Mutating a minibinder against interleukin 17D

The binder covers a surface of interleukin 17D from Archelosauria made up of strands, neighboring loops and a short stretch of helix. Aromatic and aliphatic side chains lie there among polar and charged ones.

Target sequence: MHLKVEAAAQVLLGFAFCQTFGAHIPCREPSDAELESMLSRHLAPGVSLLAPMKDVLPDQDLKSCPVNVSQTSSRLQDRSASPWSYRVNEDPRRYPRRVLEAYCLCEGCLVDRQEDRSVQSEPFYQEVPVLQKSGRCEAGQYVYQPSRLQVAQFCICTFP

Starting minibinder, 63 residues: RIIANNFYLKLYYDKELDRYVVSLYAKDIEEDEENGQVLQLFKDKESAEKYYEKLKKFIKSYN

Predicted complex (target, then binder):
């Protein structure tokens, strides 16, 4: 059986072009291809850019802890004792501009569909390489610099 | 306890991607492409194995 892995939640919409009124000369954004190439050069050896295994859409509204809910979903995040959902982490000065991140739905953990506060849900973070837009413009183009973003991947139930 | 962290890790090679994949799956349902969550992709097996063992050890410390 083949797992299908889709590209990370990189959204092409929302590129900001440098536009000014008055005496300032406009600065251009690098192309997506240029930014992708720059980002790829900063990956650790052997690591590929992360791609989601399945379609994960952010919720329109943030979800709350699903107490007293009979789970019929087959999704990992819904069946966990430390359930989670996804939200968009957006930064107009970063490439990629949008990153999906997990957030925990409960403060405690679910036991028999009730929240047990003697344990806690905690996000598990991984560092994701990104590019951060600097204030500099060189050769008519904004300069981006490598950076790292802590991105929650899932939630785990832990003892306080 | 085990109920609190009801998932397991899997390391496998995906021919379509030509990548080694480390994914997380729920213990209480059968595996399906839609039921897992990819955590990281690797070009080489050794890097994937190191990541897998490190994360397996981390998760085990909470059970």
């Amino acid at each position: 059986m083949h797992l299908k892995v889709e590209a990370a939640a990189q959204v092409l919409l929302g590129f900001a072009f440098c536009q000014t009124f008055g005496a300032h000369i406009p600065c251009r954004e690098p192309s997506d291809a240029e930014l992708e190439s720059m980002l790829s050069r900063h990956l650790a050896p052997g690591v590929s850019l992360l791609a989601p295994m399945k379609d994960v859409l952010p919720d329109q509204d943030l979800k709350s802890c699903p107490v007293n809910v009979s789970q019929t979903s087959s999704r990992l995040q819904d069946r966990s004792a430390s359930p989670w959902s996804y939200r968009v982490n957006e930064d107009p000065r970063r490439y990629p501009r949008r990153v999906l991140e997990a957030y925990c739905l409960c403060e405690g953990c679910l036991v028999d569909r009730q929240e047990d506060r003697s344990v806690q849900s905690e996000p598990f973070y991984q560092e994701v390489p990104v590019l951060q837009k600097s204030g500099r413009c060189e050769a008519g183009q904004y300069v981006y610099q490598p950076s790292r973003l802590q991105v929650a991947q899932f939630c785990i139930c832990t003892f306080p | 306890r085990i109920i609190a962290n009801n998932f397991y890790l899997k390391l496998y090679y995906d021919k379509e991607l030509d990548r080694y994949v480390v994914s997380l799956y729920a213990k209480d349902i059968e595996e399906d492409e839609e039921n897992g969550q990819v955590l990281q992709l690797f070009k080489d097996k050794e890097s994937a194995e190191k990541y897998y063992e490190k994360l397996k050890k981390f998760i085990k410390s909470y059970n």

All structures and binding effects here are computed predictions, not measurements. Each mutant is made from the running best, initially the starting design, and compared with it. Mutations are always in the binder.

1. Q: L39, on strand 3, rests against target F154, while S23, on strand 2, has no steady target contact. What does S23I+L39T do? A: Predicted binding is greatly reduced, and no reliable binding pose emerges. The smaller, more polar threonine may cover F154 poorly, but the two mutations' effects cannot be separated.

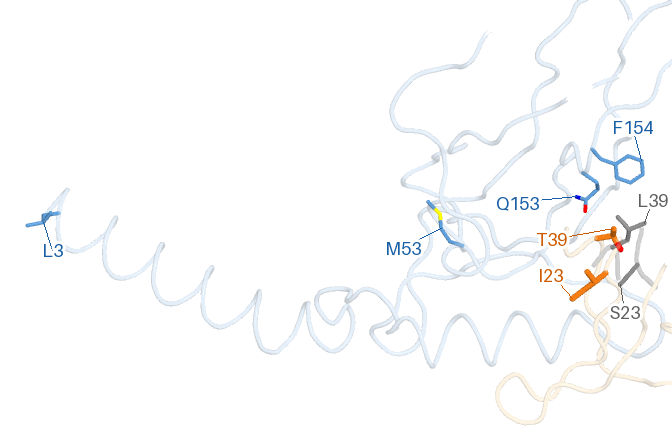
S23I+L39T near target Q153 and F154, with old side chains in gray, new ones in orange and target residues in blue. Each close-up shows one of several predicted models, with close polar atoms joined by dashes; the description keeps to bonds found in a majority of the models.

2. Q: S47, in helix 1, grazes target P45 and G46. What follows from S47A? A: The predicted effect is strongly negative. The mutant cannot be placed confidently on the target, and serine's faint contacts do not explain so large a loss.

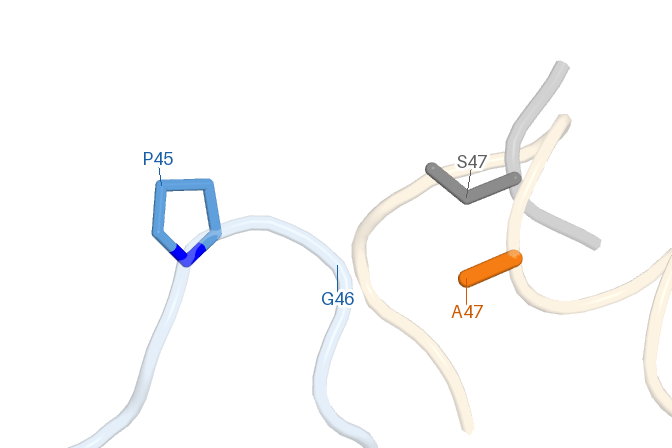
S47A beside target P45 and G46.

3. Q: Helix residue F58 lies against target F124. How does F58W fare? A: Predicted binding is reduced. The pose is uncertain, perhaps because tryptophan's double ring is too bulky for this spot.

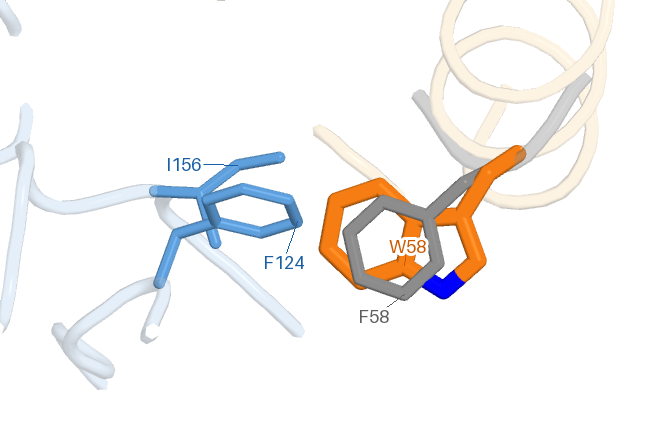
F58W with target F124 and I156.

4. Q: Loop residue E34 makes no lasting contact with the target. What happens with E34D? A: Predicted binding is essentially unchanged, and the starting design remains the running best. Aspartate finds no steady partner either, so shortening this acidic side chain probably matters little.

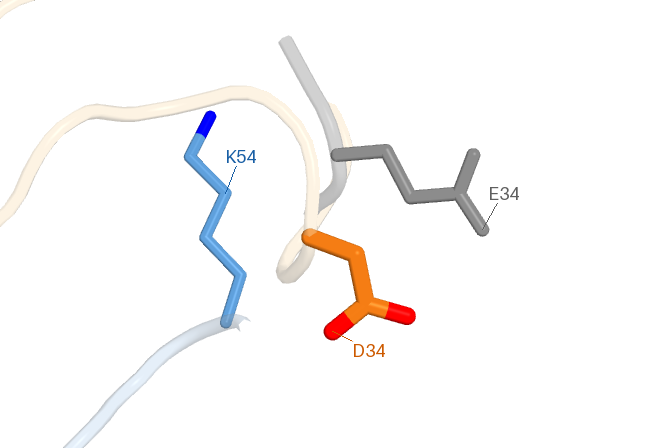
E34D and target K54.

5. Q: A26, on strand 2, only brushes target L76. Loop residue K43 lies against target G46, their backbones hydrogen-bonded. What does A26L+K43Y do? A: Predicted binding is improved, and this becomes the running best. L26 presses against target L76 and R79, while Y43 keeps the backbone bond and covers target G46, V47 and S48. Binder N5, F7 and S47 gain contacts with target C157, W84 and G46, respectively, although binder D28 loses its salt bridge to R79. Broader packing probably outweighs that loss, but neither mutation can be credited alone.

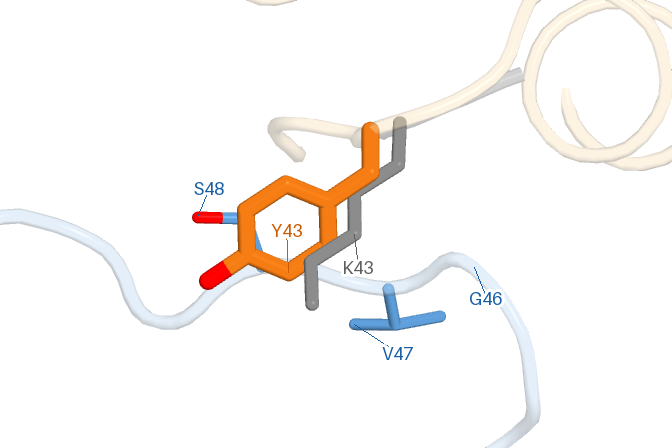
K43Y alongside target G46, V47 and S48.

6. Q: In this running best, S47 touches target G46 and hydrogen-bonds to the backbone of P45. What does S47A do here? A: The predicted effect is about neutral, and the mutation is not kept. Alanine still meets G46, and binder D44 gains a backbone hydrogen bond to that glycine, possibly compensating for the lost hydroxyl. The contrast with mutant 2 suggests that a mutation's cost depends on the surrounding design.

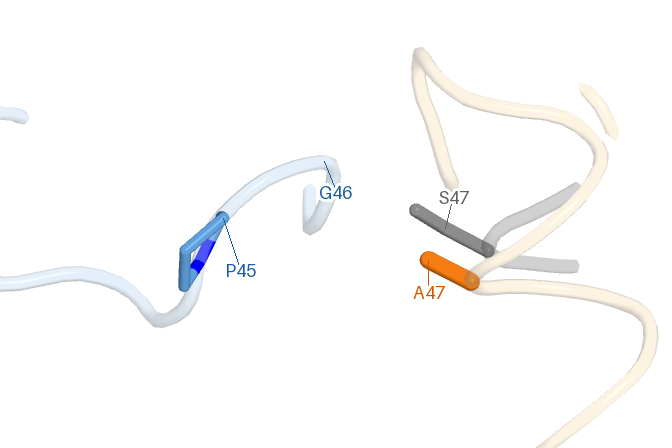
S47A next to target P45 and G46.

7. Q: F7, on strand 1, nestles among target S80, W84, F154 and I156. What is the effect of F7I? A: Predicted binding is sharply reduced. Isoleucine only skims target L76 and C155, though binder R1 gains a contact with target F159. Hydrophobicity alone seems insufficient: this aromatic patch probably needs the reach and flat face of a ring.

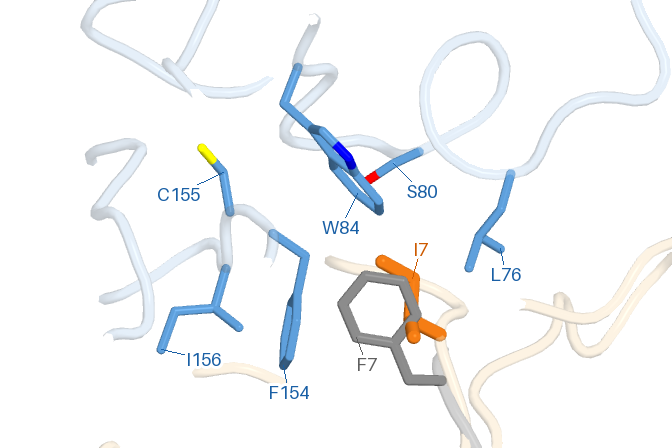
F7I amid target L76, S80, W84, F154, C155 and I156.

8. Q: Y62, in the helix, has no consistent target contact. How does Y62K fare? A: The predicted effect is positive, and Y62K joins the running best. Lysine lies against target I156 and T158 and hydrogen-bonds to T158. Binder I59 now also meets I156, and the backbone of L39 bonds to target Q126. Lysine probably suits this site because its flexible carbon chain can pack while its tip makes a polar contact.

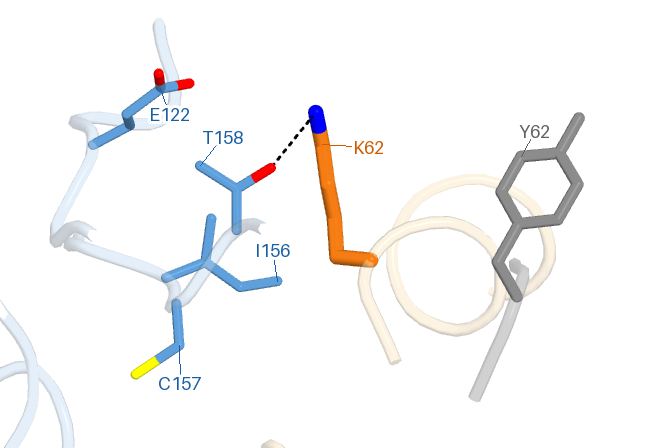
Y62K near target I156 and T158, with the old binder laid onto the new pose.

9. Q: F7 contacts target S80, W84, F154 and I156, and R19, on strand 2, hydrogen-bonds to target S48. What comes of F7R+R19M? A: There is a large negative effect on predicted binding, with no dependable pose. Arginine would bring charge into a mostly nonpolar patch, and methionine cannot reproduce the bond to S48. Either or both could be responsible.

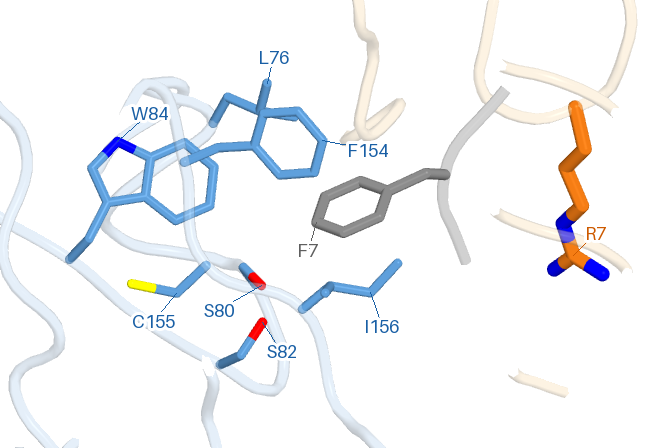
F7R near target W84, F154 and I156, with the mutant laid onto the earlier design's pose.

10. Q: L24, on strand 2, spans target L76 and F154, while S47 now only grazes target P45 and G46. What does L24I+S47Q do? A: Predicted binding is much reduced. I24 keeps F154 but loses L76, and Q47 settles against G46. Despite new contacts from binder D44 and L55, the hydrogen bonds from R19 to target S48 and from L39 to target Q126 disappear, as does binder I3's contact with target V111. Isoleucine's different branching may shift the fit, though glutamine could contribute.

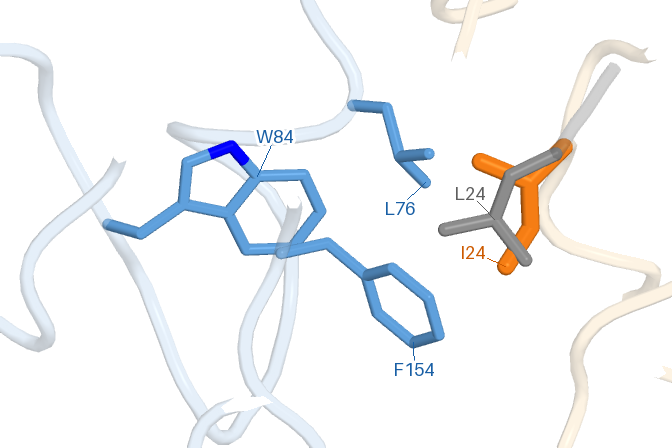
L24I with target L76, W84 and F154.

11. Q: Loop residue I29 leans on target R79, and F58 on target F124 and I156. What happens with I29E+F58Y? A: Predicted binding stays about the same, and neither mutation is kept. E29 has no steady contact, while Y58 retains both partners. Binder I3 moves from target V111 to T158 and F159, which might offset the lost packing.

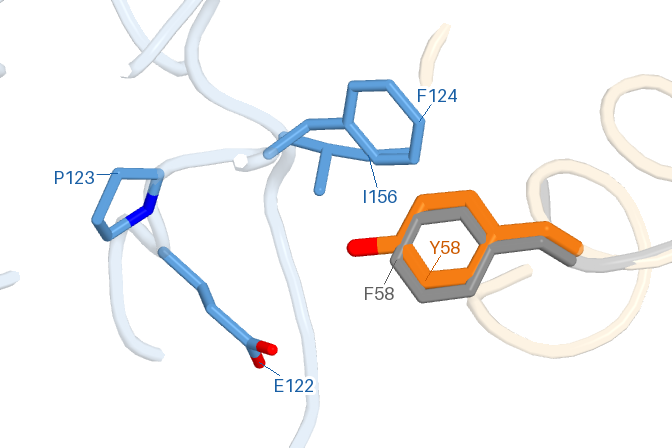
F58Y near target E122, P123, F124 and I156.

12. Q: With F58 resting on target F124 and I156, what does F58Y do alone? A: It leaves predicted binding practically unchanged, so F58 stays. Tyrosine touches the same two residues, suggesting that the six-membered ring does the work and the hydroxyl is simply tolerated.

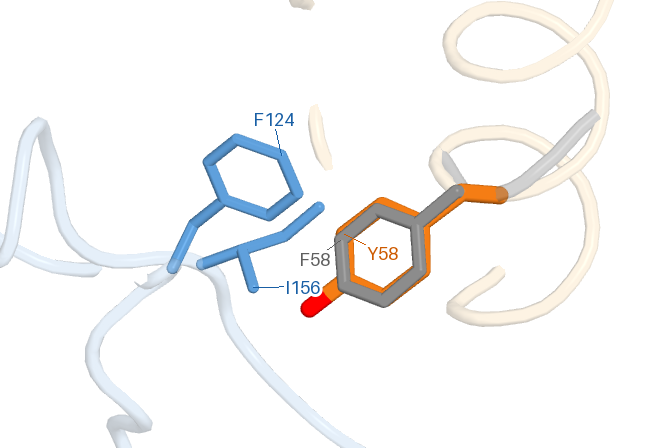
F58Y beside target F124 and I156.

13. Q: L41, on strand 3, shares a backbone hydrogen bond with target S48 and touches L50. Loop residue D44 scarcely reaches target G46. How does L41Y+D44T fare? A: The predicted effect is roughly neutral, and the running best stands. Y41 preserves both interactions and extends to target A51 and P52, while T44 remains marginal. Binder L17 and S47 gain contacts as F7 and L39 lose some, so the changes may cancel out.

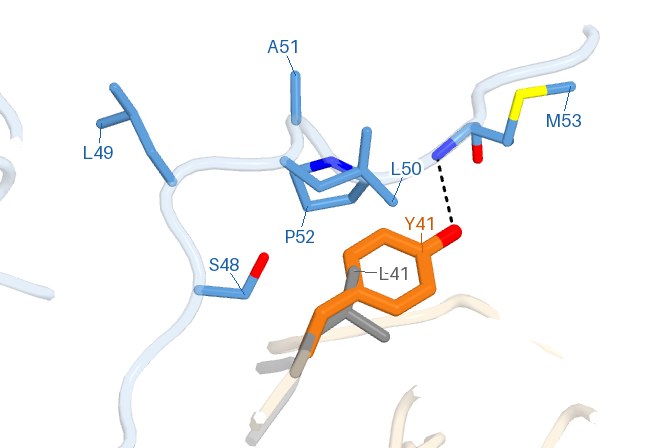
L41Y along target S48, L50, A51 and P52.

14. Q: L24 sits against target L76 and F154, and L41 pairs with the backbone of target S48 and meets L50. What follows from L24P+L41P? A: Predicted binding is severely reduced. P24 retains only L76, and P41 merely brushes target S48 and A51. Proline lacks a backbone amide hydrogen and fits strands poorly, so it probably disrupts both the binder's sheet and its pairing with the target.

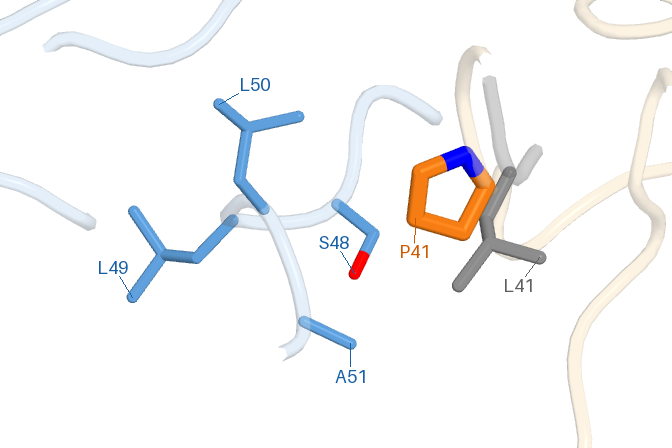
L41P by target S48, L49, L50 and A51.

15. Q: I29 rests against target R79. What does I29E do alone? A: The predicted effect is negative. Glutamate forms a salt bridge with R79, but binder L41 loses contact with target L50. The charge pair may not repay the lost packing. The contacts do not settle why the same mutation is tolerated in mutant 11.

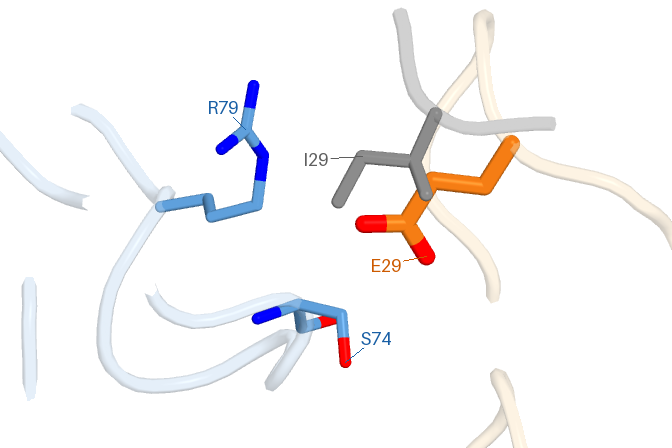
I29E with target S74 and R79.

16. Q: L24 contacts target L76 and F154, while S47 lightly touches target P45 and G46. What is the effect of L24F+S47R? A: Predicted binding is greatly reduced, and the mutant has no well-defined pose. Both replacements are larger and may crowd the interface, but neither is tested alone.

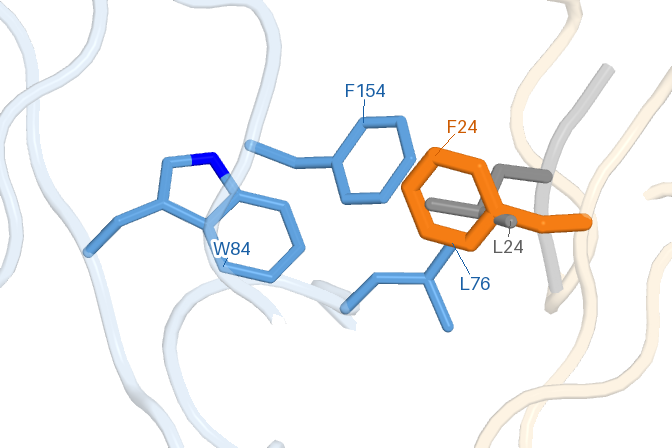
L24F near target L76, W84 and F154.

The best design overall is mutant 8, carrying A26L+K43Y+Y62K. Its predicted binding is greatly improved over the start, and its interface is modeled with confidence.

Final sequence: RIIANNFYLKLYYDKELDRYVVSLYLKDIEEDEENGQVLQLFYDKESAEKYYEKLKKFIKSKN

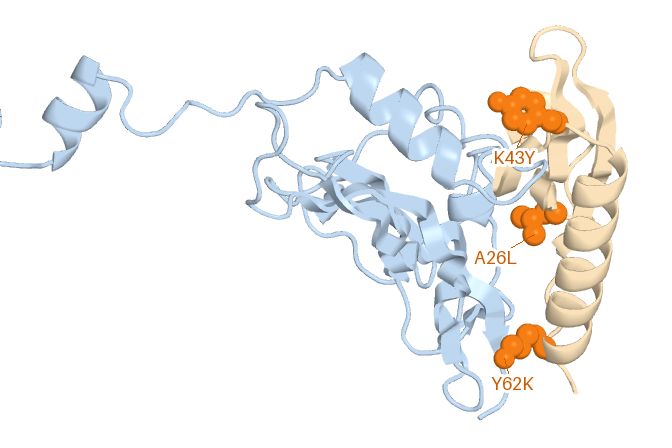
The final complex, with the target in pale blue, the binder in pale orange and the side chains changed by A26L+K43Y+Y62K as orange spheres.

The predictions favor a binder that fits closely over the target's hydrophobic L76, W84, F124, F154 and I156. On the binder's strands, that means an aromatic ring at position 7 and leucines at 24, 26 and 39, although the evidence for the leucines comes from paired mutations. On the helix, they favor nonpolar L55 and I59, phenylalanine or tyrosine at 58, and lysine at 62 to reach target T158.

Around this core, the favored design pairs its backbone at 41 and 43 with target S48 and G46, with leucine or tyrosine at 41 and tyrosine at 43. It keeps nonpolar I29 against target R79, along with hydrogen bonds from binder R19, N35, Q37 and Y51. The predictions argue against losing the ring at 7, placing tryptophan at 58, reshaping L24, putting proline in the contacting strands, or trading packing at 29 for a salt bridge.